# Mutating a nanobody against a Frankia DNA-binding protein

The target is a DNA-binding protein from Frankia, possibly a single domain of it: MRGVDTSVLGSGRRRAQFLTDFGRGLAQSRGKDKQALAVLREAERLAPELVRTHPLVRETVAVMLQRARANVGGRDLRGLAYRMGIA

The starting binder is a nanobody, numbered sequentially along its chain: QVQLAESGGGLVQAGGSLRLSCAASGRLSSFFIMGWFRQAPGKERDFVAGIFIRENTTYYADSVKGRFTITRDNYKNTLYLQMDSLKPEDTAVYYCKGLLPRPGPDDDGVVWGQGTLVTVSS

Structure prediction before any mutation:
Amino acid sequence: MRGVDTSVLGSGRRRAQFLTDFGRGLAQSRGKDKQALAVLREAERLAPELVRTHPLVRETVAVMLQRARANVGGRDLRGLAYRMGIA
Amino acid sequence: QVQLAESGGGLVQAGGSLRLSCAASGRLSSFFIMGWFRQAPGKERDFVAGIFIRENTTYYADSVKGRFTITRDNYKNTLYLQMDSLKPEDTAVYYCKGLLPRPGPDDDGVVWGQGTLVTVSS
């Protein structure tokens, strides 16, 4: 990927992939869903279509939604899920 | 460009311990996030452990929590992964990865090393 055209839309794609890898890893840790969401939202900001359509990220967010059902304060999580078409 | 080099892998019996090193050619404090991933033959790359460098906040995959610990030495610019109570399932090539600020238009700031092999025998 180095040396590829660095237009604003293209320059964030590899960073977004890195952040989705770490964000999904955070979501595997108990009690880290707030940090996982923050990392996944930053990845979405950098590469919206890559993140919103990513099957493994969609699965991760779906699992996070299941954990958040007892807490209606999960507005940011529900917003991300909506933008991904899974809520 | 900053480079990362892993070392410390090897063969160990189940229940044993190893410490992996990830030496950076620049300052660790320059990274936003660093961490460890692993890949066993024929399997997808799995997240192991990560650290938000400036906050010094660590986090771990459930499969390694309580057994693995990230530490660091800012003087040597080296991140460590202490691996205790090793299991055959921990056998994999371990990679250190890091995210820097974007240093220029040709560099997305993603860095990772060549990997170090850990083999845990039954």

All structures and binding outcomes here are computed predictions, not laboratory measurements.

## Candidate 1: F32Y and G104T

With F32Y in CDR1 and G104T in CDR3, the nanobody is predicted to bind more tightly than the starting design. F32 only grazes the target's R15, and Y32, with its added hydroxyl, grazes V39 instead. Position 104 makes no lasting contact either way.

The gains lie elsewhere: the binder's Y59 packs against target G25, K97 meets target F22, and P101 forms a backbone hydrogen bond to R15. The effect may be indirect, and neither mutation can be credited alone. Both enter the baseline, the best design so far.

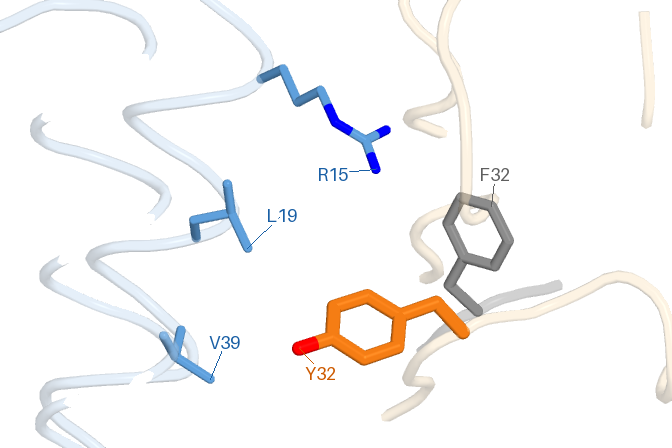
F32Y beside target R15, L19 and V39, with the old side chain gray, the new one orange and target residues blue. These views use one predicted model apiece and draw its polar contacts as dashes; the text counts only contacts that most of the models share.

## Candidate 2: M34I and P103Y

Combining M34I in CDR1 with P103Y in CDR3 ranks worse, so the baseline stands. M34 brushes the target's F22, while the branched I34 loses touch. Y103 keeps proline's contact with target R15 and also reaches L46.

Around them the packing rearranges. The binder's F47 and F52 pick up F22, but K97 loses it, and W112 leaves target F18. A longer reach need not improve the overall fit.

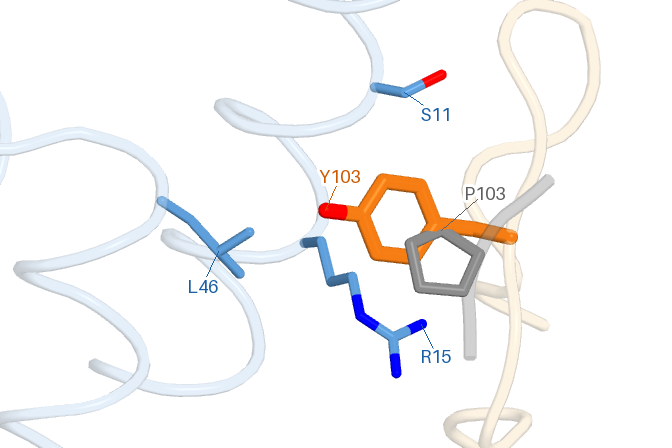
P103Y with target S11, R15 and L46.

## Candidate 3: P103Y and V110F

P103Y paired with V110F, both in CDR3, is predicted to bind more weakly and is set aside. Y103 again touches the target's R15 and L46. V110 fits against target R14, R15 and F18, whereas F110 gives up R15 and a backbone hydrogen bond to R14. The binder's K97 also loses its salt bridge to target D21.

The ring may be too bulky for valine's place, though P103Y, common to this candidate and the last, could also be responsible.

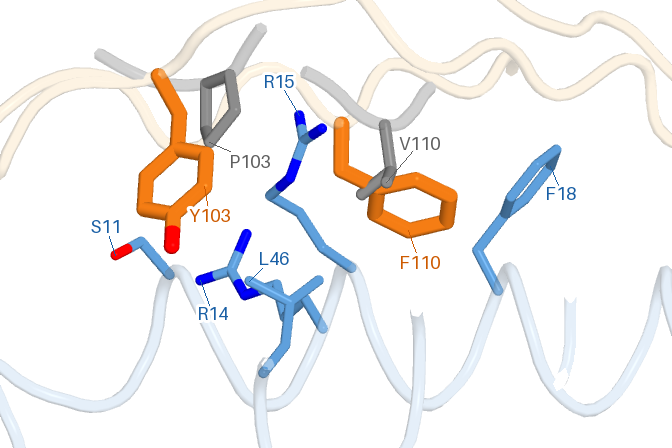
V110F and P103Y with target S11, R14, R15, F18 and L46.

## Candidate 4: Y32V and G98S

Y32V in CDR1 and G98S in CDR3 give a design that ranks worse, and neither is kept. The smaller V32 loses tyrosine's light touch on target V39, while S98 skims target F18 just as glycine does.

Next door, the binder's K97 loses both D21 and F22 on the target. Adding a side chain at 98 might disturb this neighbor, but shrinking residue 32 could matter too.

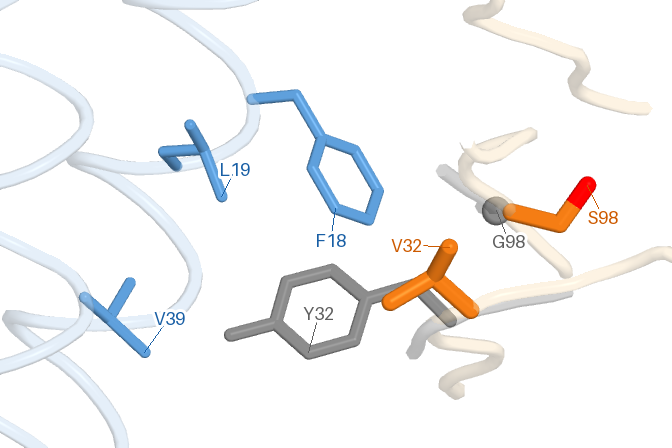
G98S and Y32V with target F18, L19 and V39.

## Candidate 5: P105Q

P105Q in CDR3 ranks about the same, leaving the baseline unchanged. Proline barely reaches the target's S7 and V8, and glutamine finds no steady partner. Since a rigid ring can give way to a flexible polar chain with little effect, this position probably contributes little.

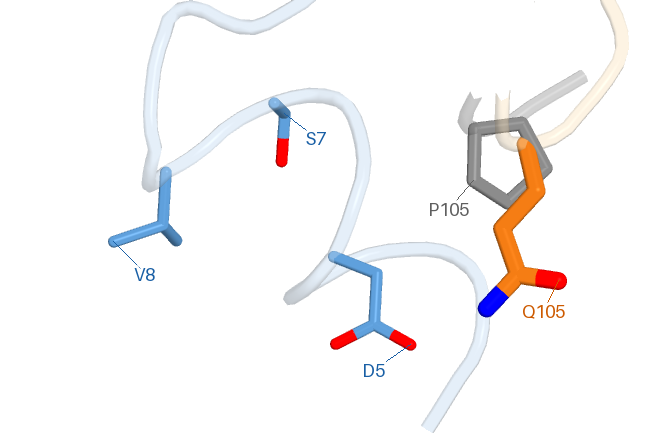
P105Q near target D5, S7 and V8.

## Candidate 6: Y59W and K97F

With Y59W in CDR2 and K97F in CDR3, the nanobody is predicted to bind much more weakly, and the pair is dropped. Y59 lies against the target's G25, L26 and K32. The larger W59 keeps L26 but trades the others for F22.

K97 does two jobs: its hydrocarbon stem packs against target F18 and F22, and its positive tip pairs with D21. Phenylalanine preserves the packing but cannot form the salt bridge. Either change could be costly.

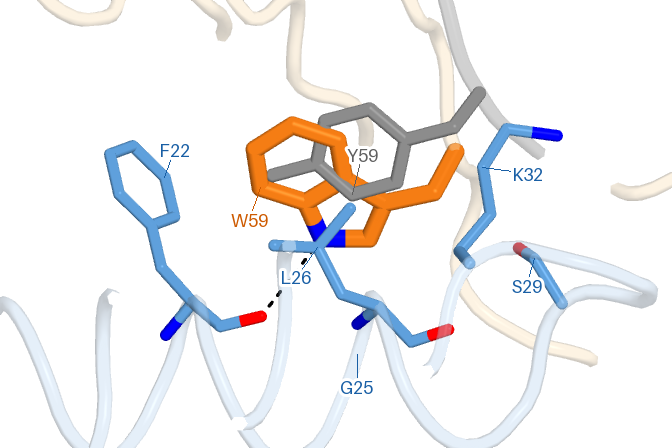
Y59W with target F22, G25, L26, S29 and K32.

## Candidate 7: G98Y and D108Y

Placing tyrosines in CDR3 through G98Y and D108Y ranks far worse, so the baseline stays. Y98 still only skims the target's F18. D108 packs against target S11 and R14, forms a salt bridge with R14 and makes a backbone hydrogen bond to R15. Y108 keeps none of this, and the nanobody shifts on the target.

Losing an acid beside these arginines is a plausible cause, although bulk at 98 may contribute.

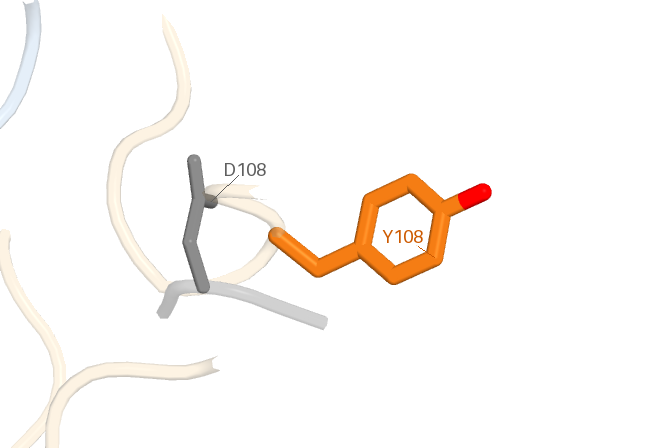
D108Y, with the old binder laid onto the new pose and no target residue close enough to draw.

## Candidate 8: T57Y

T57Y in CDR2 is predicted to weaken binding and is not carried forward. Both threonine and tyrosine barely reach K32, in a target loop, but the binder's nearby Y59 now loses its packing against that lysine. The added ring seems to unsettle an existing contact without supplying a useful one.

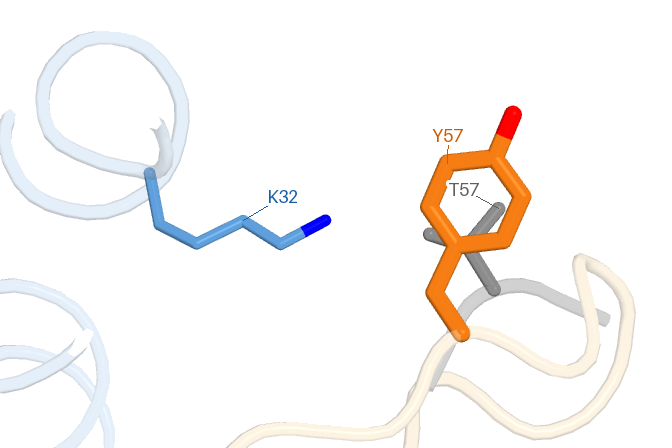
T57Y beside target K32.

## Candidate 9: D108E

D108E in CDR3 is predicted to bind more tightly and joins the baseline. Glutamate keeps the negative charge and is one methylene longer. The salt bridge to target R14 gives way to hydrogen bonds with the backbone of G12 and R14. Packing now includes G12 as well as S11 and R14, and the backbone bond to R15 persists.

These target residues lie near the start of a helix, where exposed backbone NH groups often welcome a carboxylate. The extra length probably lets the acid reach them. The binder's G109 also gains a backbone hydrogen bond to R15, and W112 packs against R14.

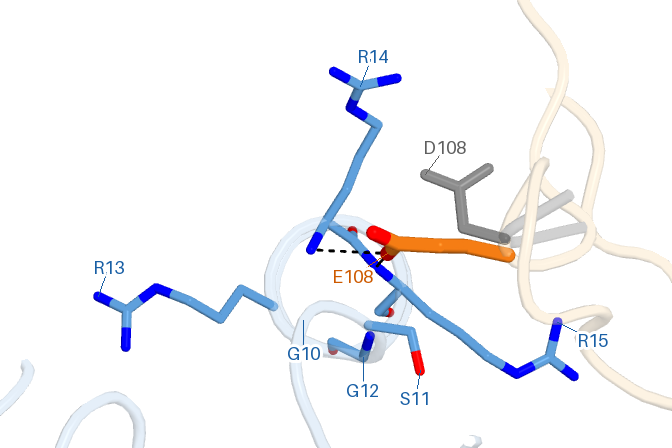
D108E with the target stretch from G10 to R15.

## Candidate 10: G35N

G35N in CDR1 ranks far worse and is discarded. G35 lightly touches the target's F22, but the variant yields no reliable binding pose, so its contacts cannot be read. One possibility is that glycine leaves room for F22, and a polar amide crowds this hydrophobic spot.

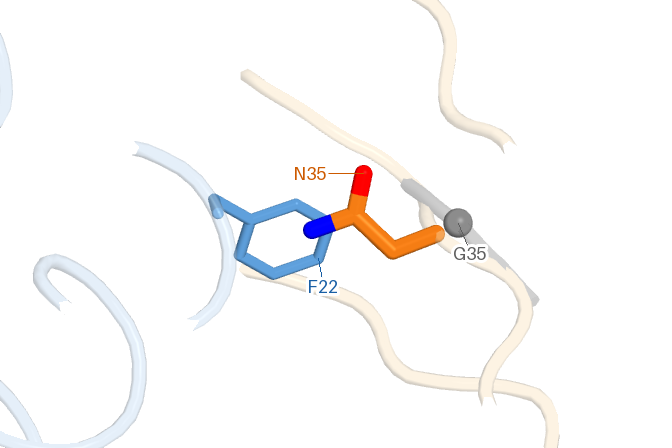
G35N near target F22, with the variant laid onto the earlier design's pose.

## Candidate 11: M34A and E108G

Trimming side chains with M34A in CDR1 and E108G in CDR3 ranks worse, and the baseline is retained. A34 loses methionine's faint contact with target F22. G108 keeps the backbone hydrogen bond to R15 but loses glutamate's packing and its bonds to target G12 and R14.

This fits a useful role for the acid at 108. However, the binder's K97 also loses D21 and F22, and M34A may share the blame.

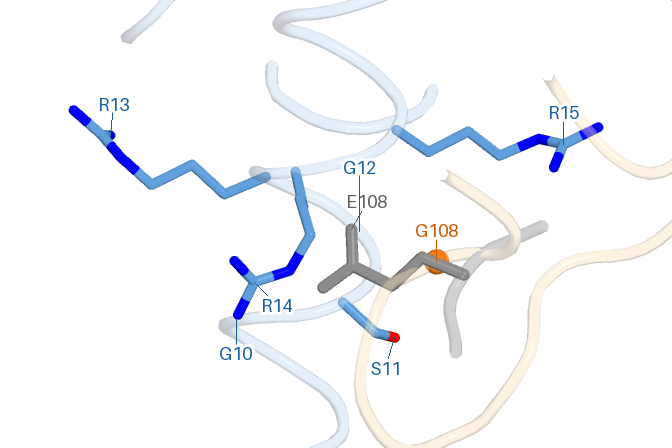
E108G with the target stretch from G10 to R15.

## Candidate 12: Y59W and L99E

For Y59W in CDR2 together with L99E in CDR3, predicted binding is far weaker, and neither is adopted. No trustworthy pose emerges. In the baseline, Y59 covers the target's G25, L26, S29 and K32, while L99 sits against R15, F18 and L19.

Burying a charge against F18 and L19 would probably be costly, even with R15 nearby. Yet Y59W also appears in the poorly ranked candidate 6, so L99E cannot be singled out.

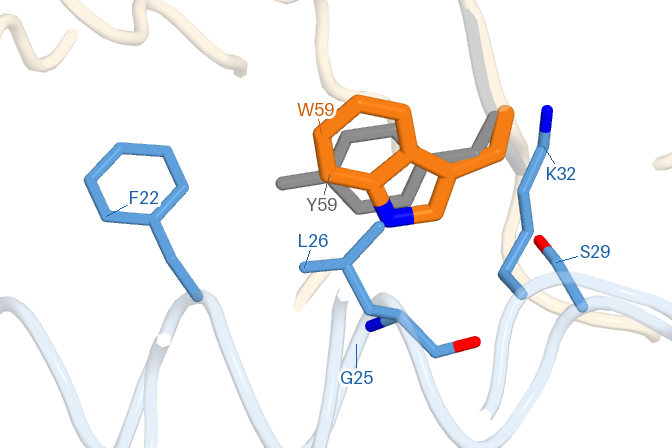
Y59W with target F22, G25, L26, S29 and K32, the variant laid onto the earlier design's pose.

## Candidate 13: G109Y

G109Y in CDR3 ranks far below the baseline and is left behind. G109 makes a backbone hydrogen bond to the target's R15, whereas the tyrosine variant cannot be placed with confidence. Glycine permits close approach and unusual backbone angles, and this stretch of the loop may need either.

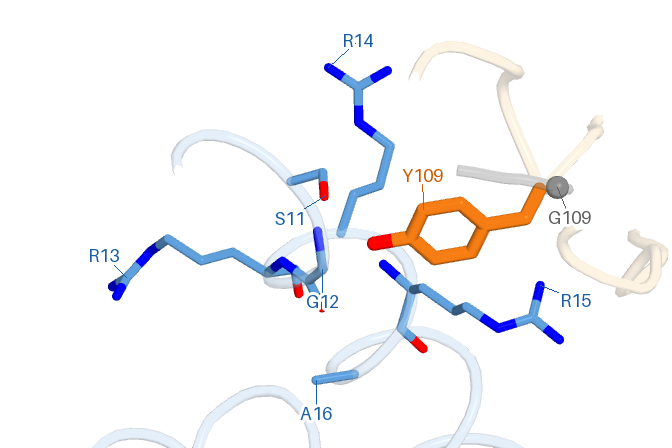
G109Y with target S11 through A16, the variant laid onto the earlier design's pose.

## Candidate 14: P101E and V110H

The CDR3 pair P101E and V110H is predicted to bind much more weakly, so the baseline holds. P101 makes a backbone hydrogen bond to target R15, which E101 merely brushes despite their opposite charges. H110 keeps target R14 and F18 but loses R15, as F110 does in candidate 3.

Compact valine may fit here better than a ring, and proline may help shape the loop, but their effects are not separated.

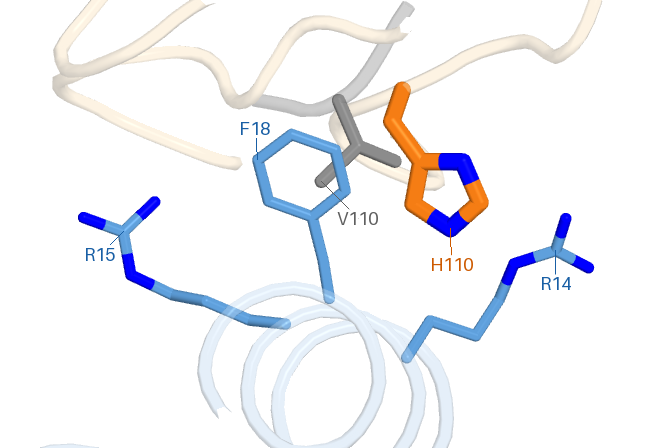
V110H with target R14, R15 and F18.

## Candidate 15: G35N and G98H

G35N in CDR1 combined with G98H in CDR3 ranks far worse and is not kept. The original glycines lightly touch the target's F22 and F18, respectively, and the variant has no dependable pose. G35N has this effect by itself, so we learn little about histidine beyond its failure to rescue the design.

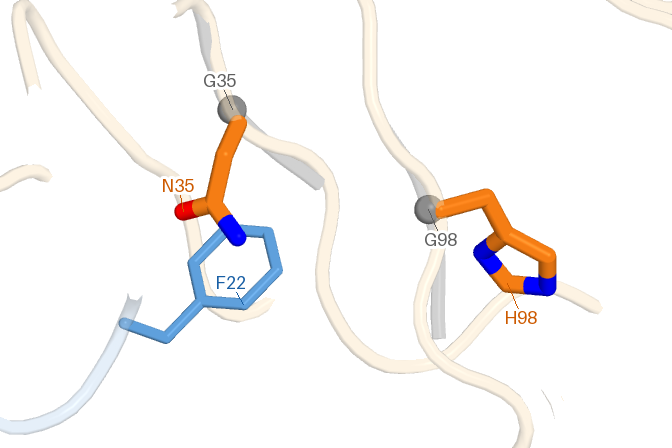
G35N and G98H with target F22, the variant laid onto the earlier design's pose.

## Candidate 16: T57D and L99I

T57D in CDR2 and L99I in CDR3 are together predicted to tighten binding, and both enter the baseline. Where threonine barely reaches the target's K32, aspartate forms a salt bridge with it. I99 keeps leucine's packing against target F18 and L19 while exchanging R15 for F22.

Both changes make chemical sense: an acid faces a lysine, and a differently branched hydrocarbon settles against a hydrophobic helix face. How the benefit divides between them is unknown.

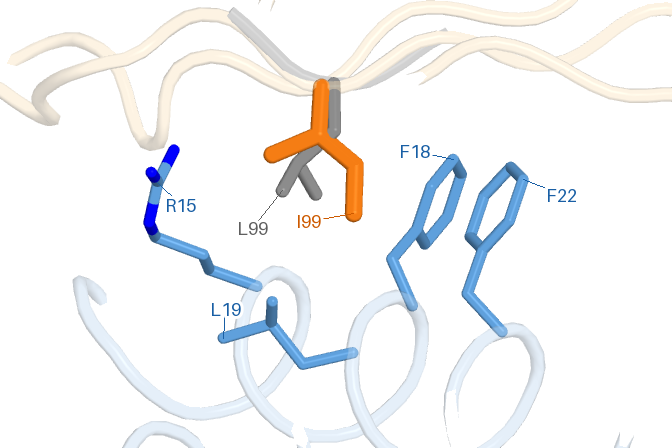
L99I with target R15, F18, L19 and F22.

## Candidate 17: F52Y and P103V

With F52Y in CDR2 and P103V in CDR3, the design ranks far worse, and the baseline is unchanged. F52 packs against the target's L26, Q35 and V39. Y52 keeps L26 but swaps the others for F22, while V103 touches R15 as proline does. The pose shifts, breaking the salt bridge from binder D57 to target K32.

The added hydroxyl may fit poorly, or losing proline may loosen CDR3.

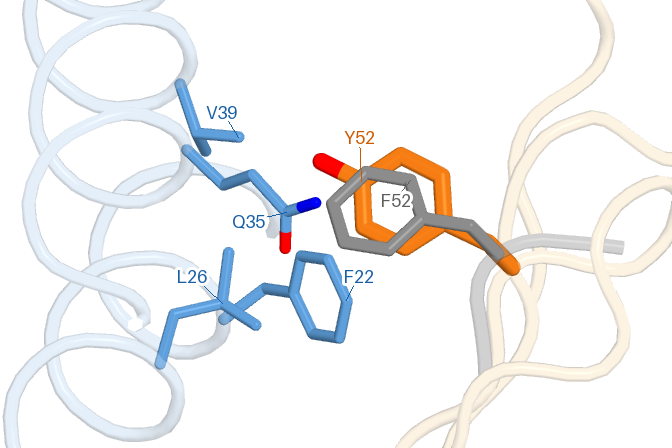
F52Y with target F22, L26, Q35 and V39.

## The final design

Candidate 16 is the best overall, carrying F32Y, T57D, L99I, G104T and D108E. It ranks far better than the start, with moderate confidence in its predicted interface.

Its sequence is: QVQLAESGGGLVQAGGSLRLSCAASGRLSSFYIMGWFRQAPGKERDFVAGIFIRENDTYYADSVKGRFTITRDNYKNTLYLQMDSLKPEDTAVYYCKGILPRPTPDDEGVVWGQGTLVTVSS

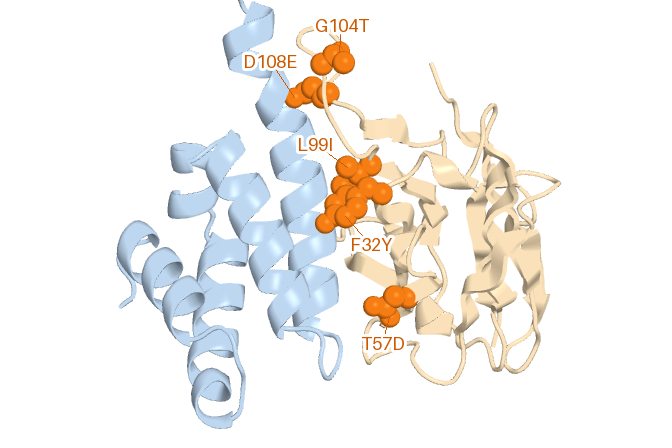
The final complex, with the target pale blue, the binder pale orange and side chains that differ from the start as orange spheres.

## What this target wants from a binder

The predictions favor close-fitting, nonpolar packing along the target's F18, L19, F22, G25 and L26. The binder supplies this through I33, F52, Y59 and I99, the stem of K97, and framework residues F37, F47 and W112. Y59 also reaches the target loop at S29 and K32, where Y60 adds a backbone hydrogen bond to S29.

Around this patch, they favor well-placed charges. The binder's R45 and K97 pair with target D21, and D57 pairs with target K32. At 108, glutamate bonded to the target's G12 to R14 backbone ranks better than aspartate. Target R15 is met by backbone hydrogen bonds from binder positions 100, 101, 108 and 109, with P103 and the compact V110 packed alongside.

The clearest things to avoid, each tried alone, are asparagine in place of the binder's G35 and tyrosine in place of G109 or T57. Evidence from paired mutations is less certain, but argues against enlarging G98 or Y59, putting a ring at 110 or a charge at 99, shrinking Y32, and replacing M34, F52, K97, P101 or P103. Overall, the predictions favor small adjustments of reach, shape and charge over added bulk.